# Changing a minibinder against a nuclear transport factor 2 family protein

The target, a nuclear transport factor 2 family protein from Chloroflexota: MSEPASDLTKSFKRYLHAFNQRDVEGLLAEMHFPHMRLVDDVFQRWETSDGMAEMEEFVTKSLKSEGWHTSEAKSIEAVQVGPEKVHLANRMSRLKEDGTEYNTFDTPWIFTKVDGRWGVRFRSSFLKNAVGGAGTDYLVEEGK

The starting minibinder, 77 residues long: MTVLEFIEEILSKFGEVKLKENYLLGKIPASKVNHLTLGEELERAMREKFGEESDNYELFVLLAPNNYVAIVLSKRR

A model of the two together, with the target as the first chain:
């Protein structure tokens, strides 16, 4: 594993740990802004960490309504490594308290290096039935 | 013609594109483009046509579900 790929794998794992603790400041610390996320045809964009922090409160409520207990990384792989941009091919699973993996999905991420710091700029998520709040746009006609 | 409209015209030949005031979203079958090189090709085309104005935009290209490539081109700030 190349040295940038190892560092960014650690960044993704820090994000996941913060995610599991619902430590919003911790997960935002791994981001660069503007930050973007695409899930299915829903596009989300946050200009600042405060904007994303507000959405994360909604995400916490959504996770509770799903019966979510924790998330696990199934795989993390750097698929394109450049000096200031890296793509990670991540695969994650959401689990209920009894250990049932009820949502396993791919989530490719783009990291960029800005002022010497790596941070996530764009996440593509394969999560079905995601509820994220902000970002009400669509890539294709609804009703497809 | 704006930078966003220019890229919309190019990408519409390969897939679905939605143009917004300050950004563009594209969904292109992965079989029609190489997601590892598409970004550089589009950035080169933007630069050739618009010069330094193209620096006011950020371009991201990612794999998306069901063998699609997602493209985001947005104005900075």
């Amino acid at each position: 594993m190349s040295e940038p790929a190892s560092d960014l794998t650690k960044s993704f794992k820090r994000y996941l740990h913060a995610f599991n603790q619902r430590d919003v400041e911790g997960l935002l610390a791994e981001m660069h802004f503007p930050h973007m996320r695409l899930v299915d045809d829903v596009f989300q964009r946050w200009e600042t960490s405060d904007g994303m922090a507000e959405m994360e409160e909604f995400v916490t409520k959504s996770l509770k309504s799903e019966g979510w207990h924790t998330s696990e990384a199934k795989s993390i792989e750097a698929v394109q490594v450049g000096p200031e941009k890296v793509h990670l091919a991540n695969r994650m699973s959401r689990l209920k308290e009894d250990g049932t993996e009820y949502n396993t999905f791919d989530t490719p991420w783009i990291f960029t290096k800005v002022d010497g710091r790596w941070g996530v700029r764009f996440r593509s998520s394969f999560l079905k039935n995601a509820v994220g709040g902000a970002g009400t746009d669509y890539l294709v006609e609804e009703g497809k | 013609m704006t930078v966003l409209e220019f890229i919309e015209e190019i990408l519409s030949k390969f897939g679905e594109v939605k143009l917004k005031e300050n950004y563009l979203l594209g969904k292109i079958p992965a079989s029609k483009v190489n997601h590892l090189t598409l970004g550089e090709e589009l950035e080169r085309a933007m630069r050739e046509k618009f010069g330094e104005e193209s620096d006011n935009y950020e371009l991201f290209v990612l794999l998306a579900p069901n063998n699609y490539v997602a493209i985001v081109l947005s104005k900075r700030r």

The site lies mostly on the target's strands. Met36, Leu38, Phe43, Pro108, Ile110 and Phe122 form a hydrophobic surface, accompanied by basic Arg45 and Arg121, while loops contribute Asp40, Asp41 and Phe126. The binder meets it mainly with its own four strands. None of these binders has been made or assayed, so all structures and outcomes are computed.

## Leu36 to Glu and Leu63 to Met

This mutant ranks level with the starting design, which we keep. In a binder loop, Leu36 lies against target Gln80 and hydrogen-bonds to it through the backbone, whereas Glu only grazes it. On strand 3, Met63 preserves the backbone hydrogen bond to target Ser124, which needs no particular side chain.

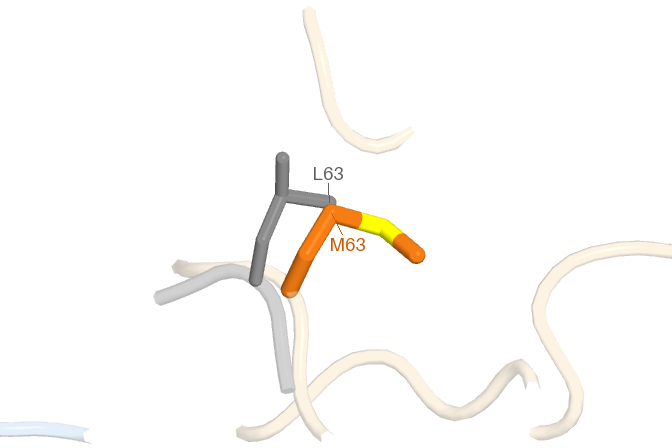
Leu63 to Met, with the old side chain gray and the new one orange; target residues, blue in these close-ups, are too distant to appear here. Only one of the repeated predictions is pictured each time, with dashes for its possible hydrogen bonds; the description keeps to bonds found in a majority of the models.

## Glu58 to Lys and Ser74 to Tyr

The pair brings a large predicted loss, and the binder can no longer be placed reliably. Originally, Glu58 on strand 3 forms a salt bridge with target Arg121, and Ser74 on strand 4 hydrogen-bonds to target Arg45. Lys could be repelled by these arginines and Tyr could be too bulky, but we cannot separate the effects.

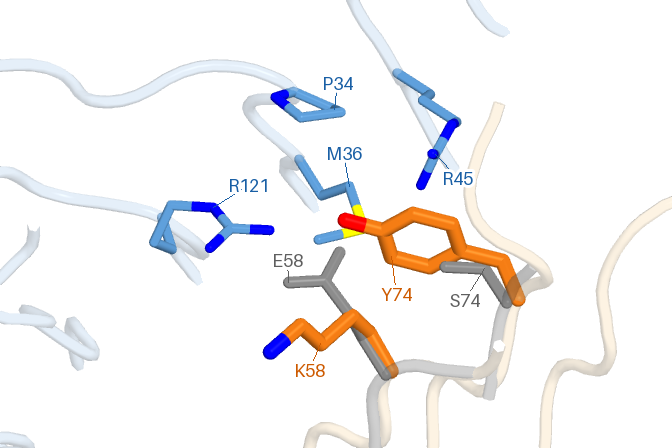
Ser74 to Tyr and Glu58 to Lys, laid onto the earlier pose beside target Met36, Arg45 and Arg121.

## Tyr23 to Val and Phe60 to Asp

This mutant ranks worse, with its placement uncertain. Tyr23 on strand 2 normally rests against target Phe43, and Phe60 on strand 3 sits among target Met36, Ile110, Arg121 and Phe122. Both rings are gone, and Asp would bring a charge into largely hydrophobic surroundings. Either change could be responsible.

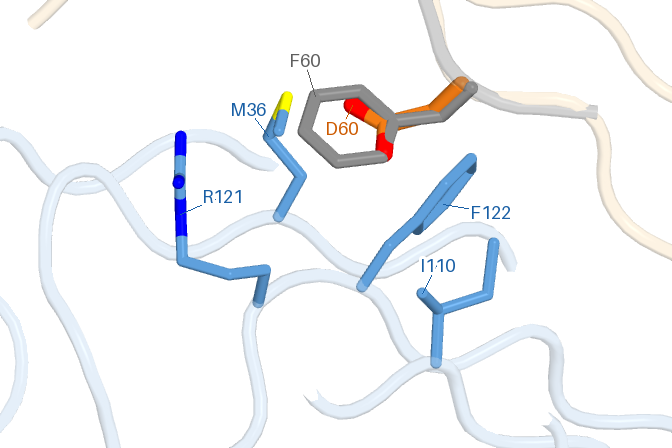
Phe60 to Asp, laid onto the earlier pose with target Met36, Ile110, Arg121 and Phe122.

## Lys18 to Asp and Pro65 to Gly

The result is a predicted loss, without a dependable pose. In the starting design, Lys18 on strand 1 pairs with target Asp137 and hydrogen-bonds to the backbone of target Tyr138. Pro65, in a loop, leans on target Phe126. Asp reverses a charge and Gly may loosen the loop, with their shares of the loss unknown.

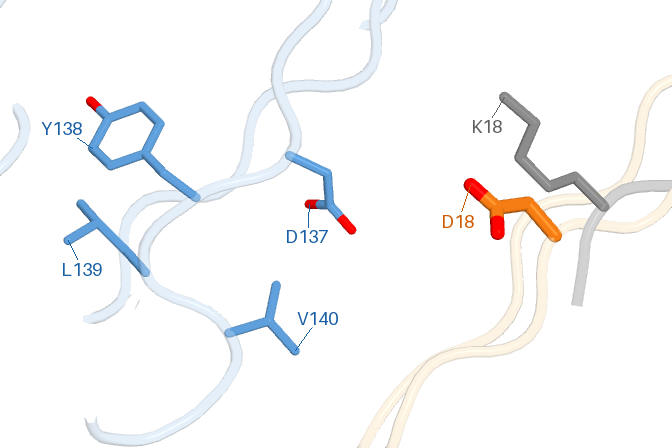
Lys18 to Asp near target Asp137, Tyr138, Leu139 and Val140.

## Lys18 to Glu and Gly26 to Glu

The ranking is essentially unchanged, so the starting design stays. Glu18 gives up the lysine's links to target Asp137 and Tyr138, and position 26 on strand 2 loses its faint contact with target Leu139. The binder shifts, bringing its Tyr23 against target Arg45 and its Ser74 against target Met36. Lys18's original salt bridge appears dispensable.

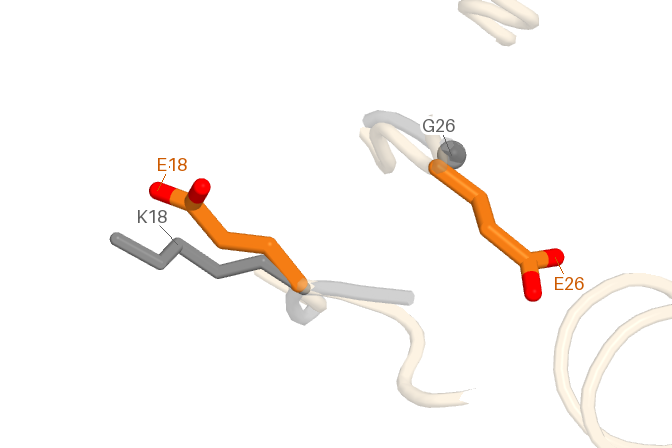
Lys18 to Glu and Gly26 to Glu, with the old binder laid onto the new pose and no target residue near enough to draw.

## Glu58 to Asp

This mutant ranks better and becomes the best design so far. Where Glu58 pairs only with target Arg121, Asp forms salt bridges with both Arg45 and Arg121 and lies against target Met36. The charge is the same but the side chain is a methylene shorter, which seems to suit the space between the arginines.

The binder also settles differently. Its Lys18 now pairs with target Asp41, and its Leu25 lies on target Leu38, Asp41 and Phe43.

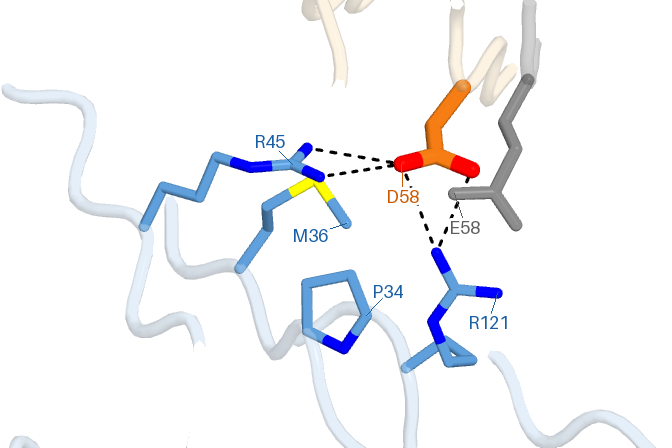
Glu58 to Asp with target Pro34, Met36, Arg45 and Arg121.

## Leu25 to Met and Ala64 to Gln

Against the Asp58 design, this is a predicted loss. On strand 2, Met25 keeps target Phe43 but trades Leu38 and Asp41 for Leu139. On strand 3, Ala64 had rested on target Phe126, whereas Gln reaches target Leu38 and hydrogen-bonds to target Ser124. The binder moves, and its Asp58 loses target Arg45 and Met36 while its Lys18 loses target Asp41. The new contacts apparently do not compensate.

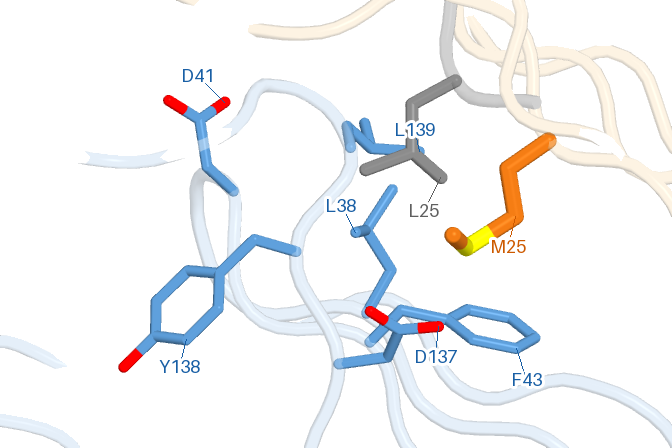
Leu25 to Met with target Leu38, Asp41, Phe43 and Leu139.

## Leu25 to Phe

This change ranks worse. The ring still meets target Leu38 and Phe43, but no longer Asp41. The pose shifts, breaking the same Asp58 and Lys18 contacts as in the Met25 mutant, although binder Lys27 and Glu43 gain salt bridges to target Asp41 and Lys85, respectively. I infer that leucine's shape, beyond its hydrophobicity, helps hold the binder in register.

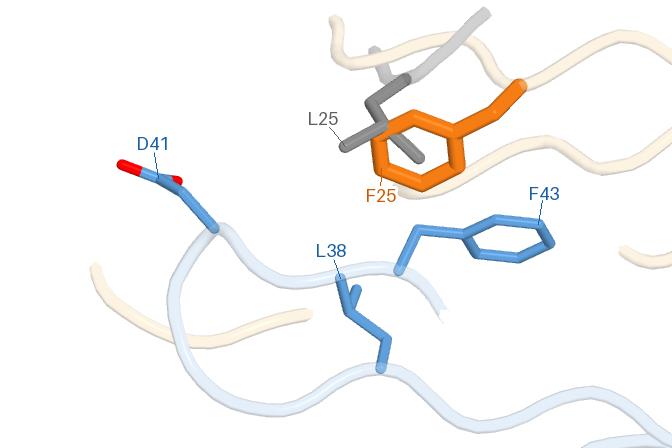
Leu25 to Phe beside target Leu38, Asp41 and Phe43.

## Phe60 to Gln and Lys75 to Tyr

Here the predicted loss is large, and no trustworthy pose emerges. Lys75 on strand 4 only brushes target Arg45, while Phe60 is nestled among target Met36, Ile110, Arg121 and Phe122. Replacing that ring with a polar amide is the likelier cause, though Tyr75 may contribute.

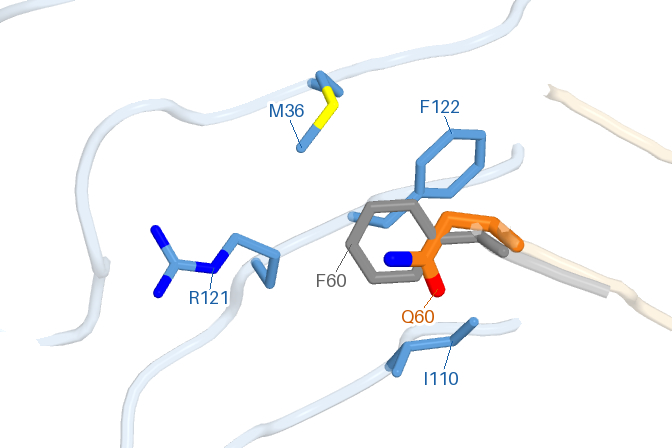
Phe60 to Gln among target Met36, Ile110, Arg121 and Phe122.

## Pro65 to Tyr and Ser74 to Arg

This mutant ranks far worse and cannot be positioned with confidence. In the best design so far, Pro65 fits against target Asp106 and Phe126, while Ser74 touches target Phe43 and hydrogen-bonds to target Arg45. Both replacements are much larger, so crowding is plausible at either place.

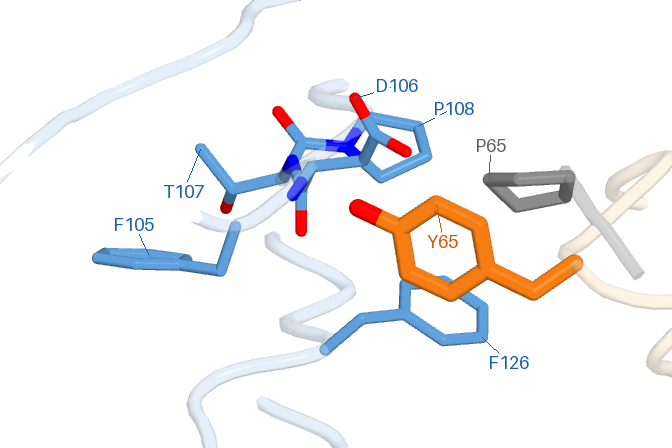
Pro65 to Tyr, laid onto the earlier pose near target Asp106, Pro108 and Phe126.

## His35 to Asp and Leu62 to Ala

Together these give a predicted loss, and the binder shifts. His35, in a loop, merely skims target Gln80, and Asp makes no lasting contact. Leu62 on strand 3 spans target Pro108, Ile110 and Phe122, of which Ala retains only Phe122. The lost hydrophobic packing is the more likely explanation, although it is not tested alone.

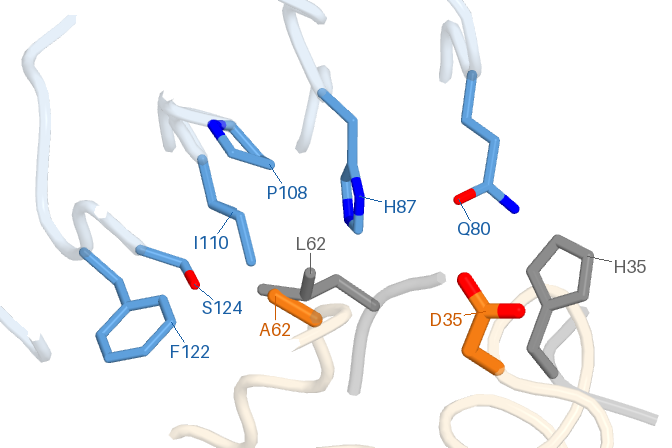
Leu62 to Ala and His35 to Asp, with target Gln80, Pro108, Ile110 and Phe122.

## Tyr23 to His and Val61 to Gln

The mutant ranks far worse, and its binding mode is unresolved. His offers a smaller, more polar ring than the Tyr23 that meets target Phe43. Val61 on strand 3 has only glancing contact with target His87 and Ile110, though losing a strand-favoring valine could affect the binder itself. The contacts alone do not explain so large a drop.

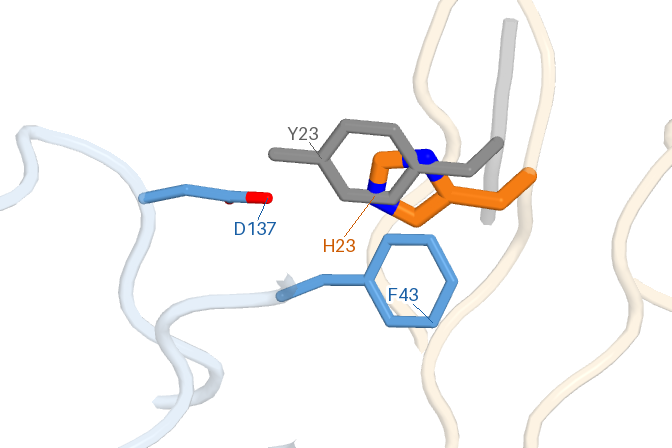
Tyr23 to His near target Phe43 and Asp137.

## Ser74 to Lys

This single change causes a large predicted loss and leaves the pose in doubt. Serine's small hydroxyl hydrogen-bonds to target Arg45 right beside target Phe43. Lysine probably lacks room there, and it would set a positive charge next to the arginine.

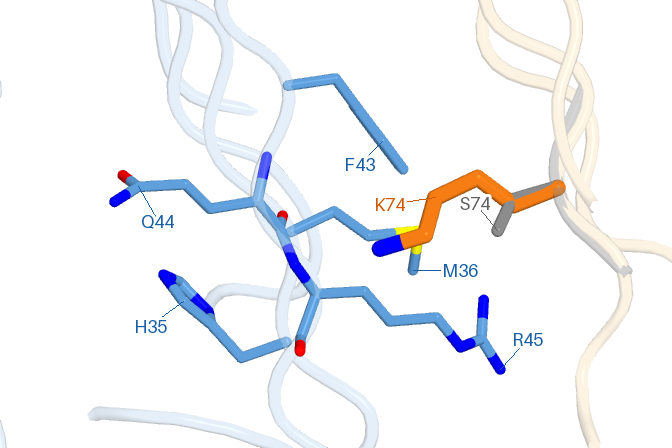
Ser74 to Lys, laid onto the earlier pose with target Met36, Phe43 and Arg45.

## Tyr23 to Phe and Ser74 to Gly

This pair ranks far worse, with no convincing placement. Each change removes a hydroxyl. Phe23 could in principle still meet target Phe43, but Gly74 has no side chain to bond with target Arg45 and may weaken its strand. That suggests position 74 needs more than smallness, though Phe23 cannot be excluded as a cause.

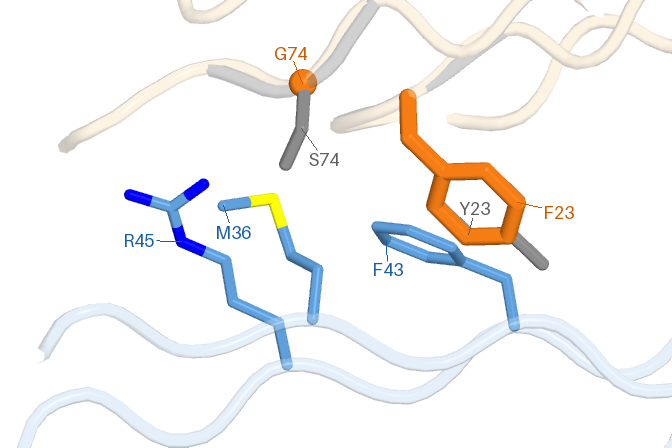
Tyr23 to Phe and Ser74 to Gly, laid onto the earlier pose with target Met36, Phe43 and Arg45.

## Asn34 to Asp and Ala70 to Arg

The predicted gain is large, and both changes join Asp58 in the best design so far. Ala70 on strand 4 makes no persistent contact, but Arg reaches an acidic target loop, hydrogen-bonding to the backbone of Asp40 and forming a salt bridge with Asp41. Loop position 34 has no stable target contact as either Asn or Asp. The contacts point to Arg70, whose long, basic side chain suits that loop, but neither change is tested separately.

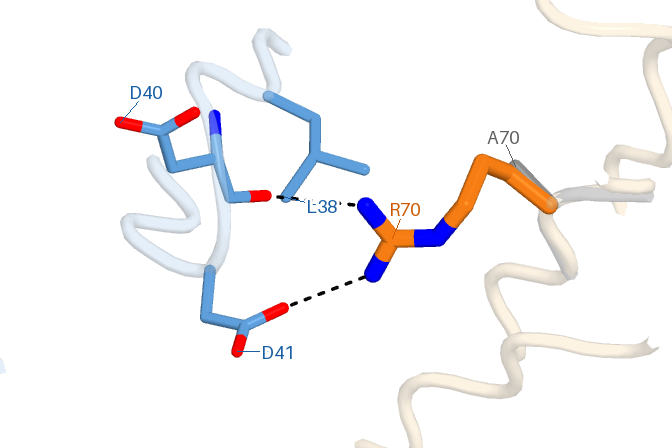
Ala70 to Arg with target Leu38, Asp40 and Asp41.

## Ser74 to Arg

Made in the design carrying Arg70, this change ranks far worse and yields no reliable pose. Serine's fit against target Phe43 and Arg45 gives way to a long cation, probably crowded and repelled as proposed for lysine. Every mutant lacking Ser74 has fared poorly, consistent with a need for both its size and its hydroxyl.

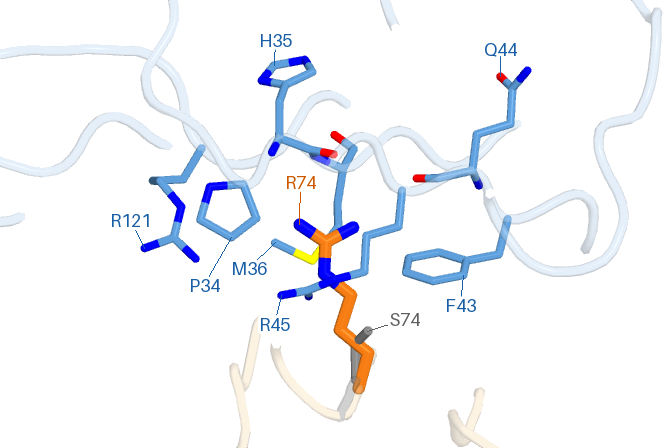
Ser74 to Arg, laid onto the earlier pose with target Met36, Phe43, Arg45 and Arg121.

## Pro65 to Gly

On its own, this change is a predicted loss. Proline lies against target Asp106 and Phe126, whereas glycine scarcely reaches Phe126. Binder Leu62 also loses touch with target Ile110 and Ser124. The compact, rigid proline ring probably both fills this spot and steadies the loop, which would fit the earlier Gly65 and Tyr65 mutants too.

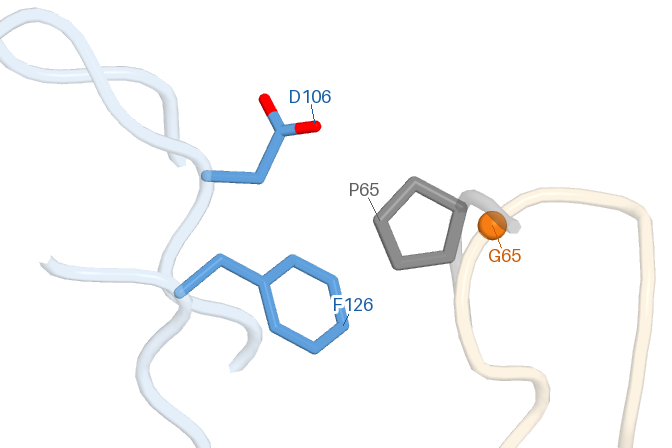
Pro65 to Gly beside target Asp106 and Phe126.

## Leu36 to Val and Lys75 to Arg

There is no clear predicted gain or loss, so neither change is kept. Val36 largely withdraws from target Gln80, while binder His35 picks up a hydrogen bond to it. Arg75, like the lysine, only grazes target Arg45. Binder Leu62 again loses target Ile110 and Ser124, so that loss by itself is unlikely to explain the Gly65 result.

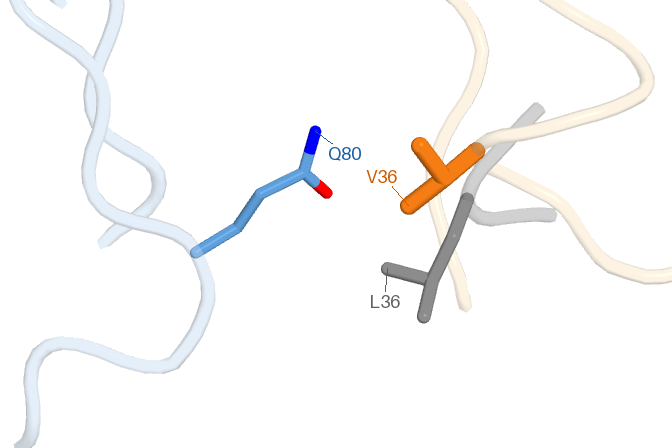
Leu36 to Val beside target Gln80.

## The final design

The best design overall carries Asn34 to Asp, Glu58 to Asp and Ala70 to Arg. It ranks far better than the start, and its interface is predicted with confidence.

Its sequence: MTVLEFIEEILSKFGEVKLKENYLLGKIPASKVDHLTLGEELERAMREKFGEESDNYDLFVLLAPNNYVRIVLSKRR

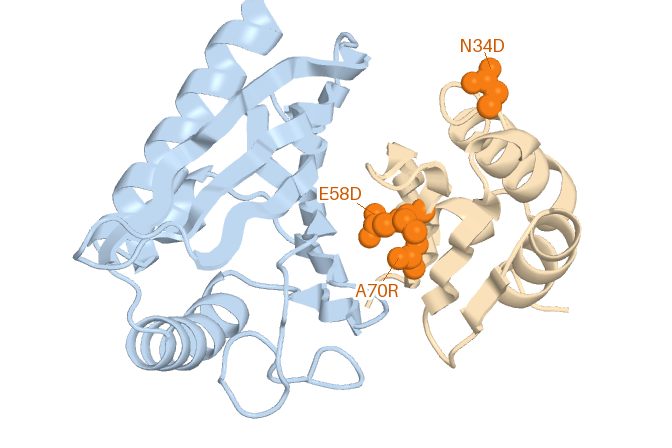
The final complex, with the target pale blue, the binder pale orange and the side chains that differ from the start as orange spheres.

## What this target wants from a binder

The predictions favor a hydrophobic center with well-matched charges around it. Binder Phe60 and Leu62 cover the target surface around Ile110 and Phe122, and binder Tyr23, Leu25 and Val72 gather around target Phe43. Leucine is preferred to phenylalanine at 25, and proline to glycine at 65, against target Phe126. The case for keeping Tyr23, Phe60 and Leu62 rests on their contacts and on paired changes, while Val72 is never varied.

Target Arg45 and Arg121 are best met by a short acid at binder position 58, with a small hydroxyl-bearing serine at 74 beside Arg45. The target's Asp40 and Asp41 loop appears to welcome a long basic side chain, supplied by Arg70 in a change made together with Asp34. Binder positions 36, 63 and 75 tolerate some substitutions without a predicted gain.

Above all, the predictions argue against Lys or Arg at 74. They also disfavor glycine at 65 and, less directly, polar or truncated side chains in the hydrophobic center. Extra contacts look like a poor trade when they come with a shift that pulls binder Asp58 away from target Arg45.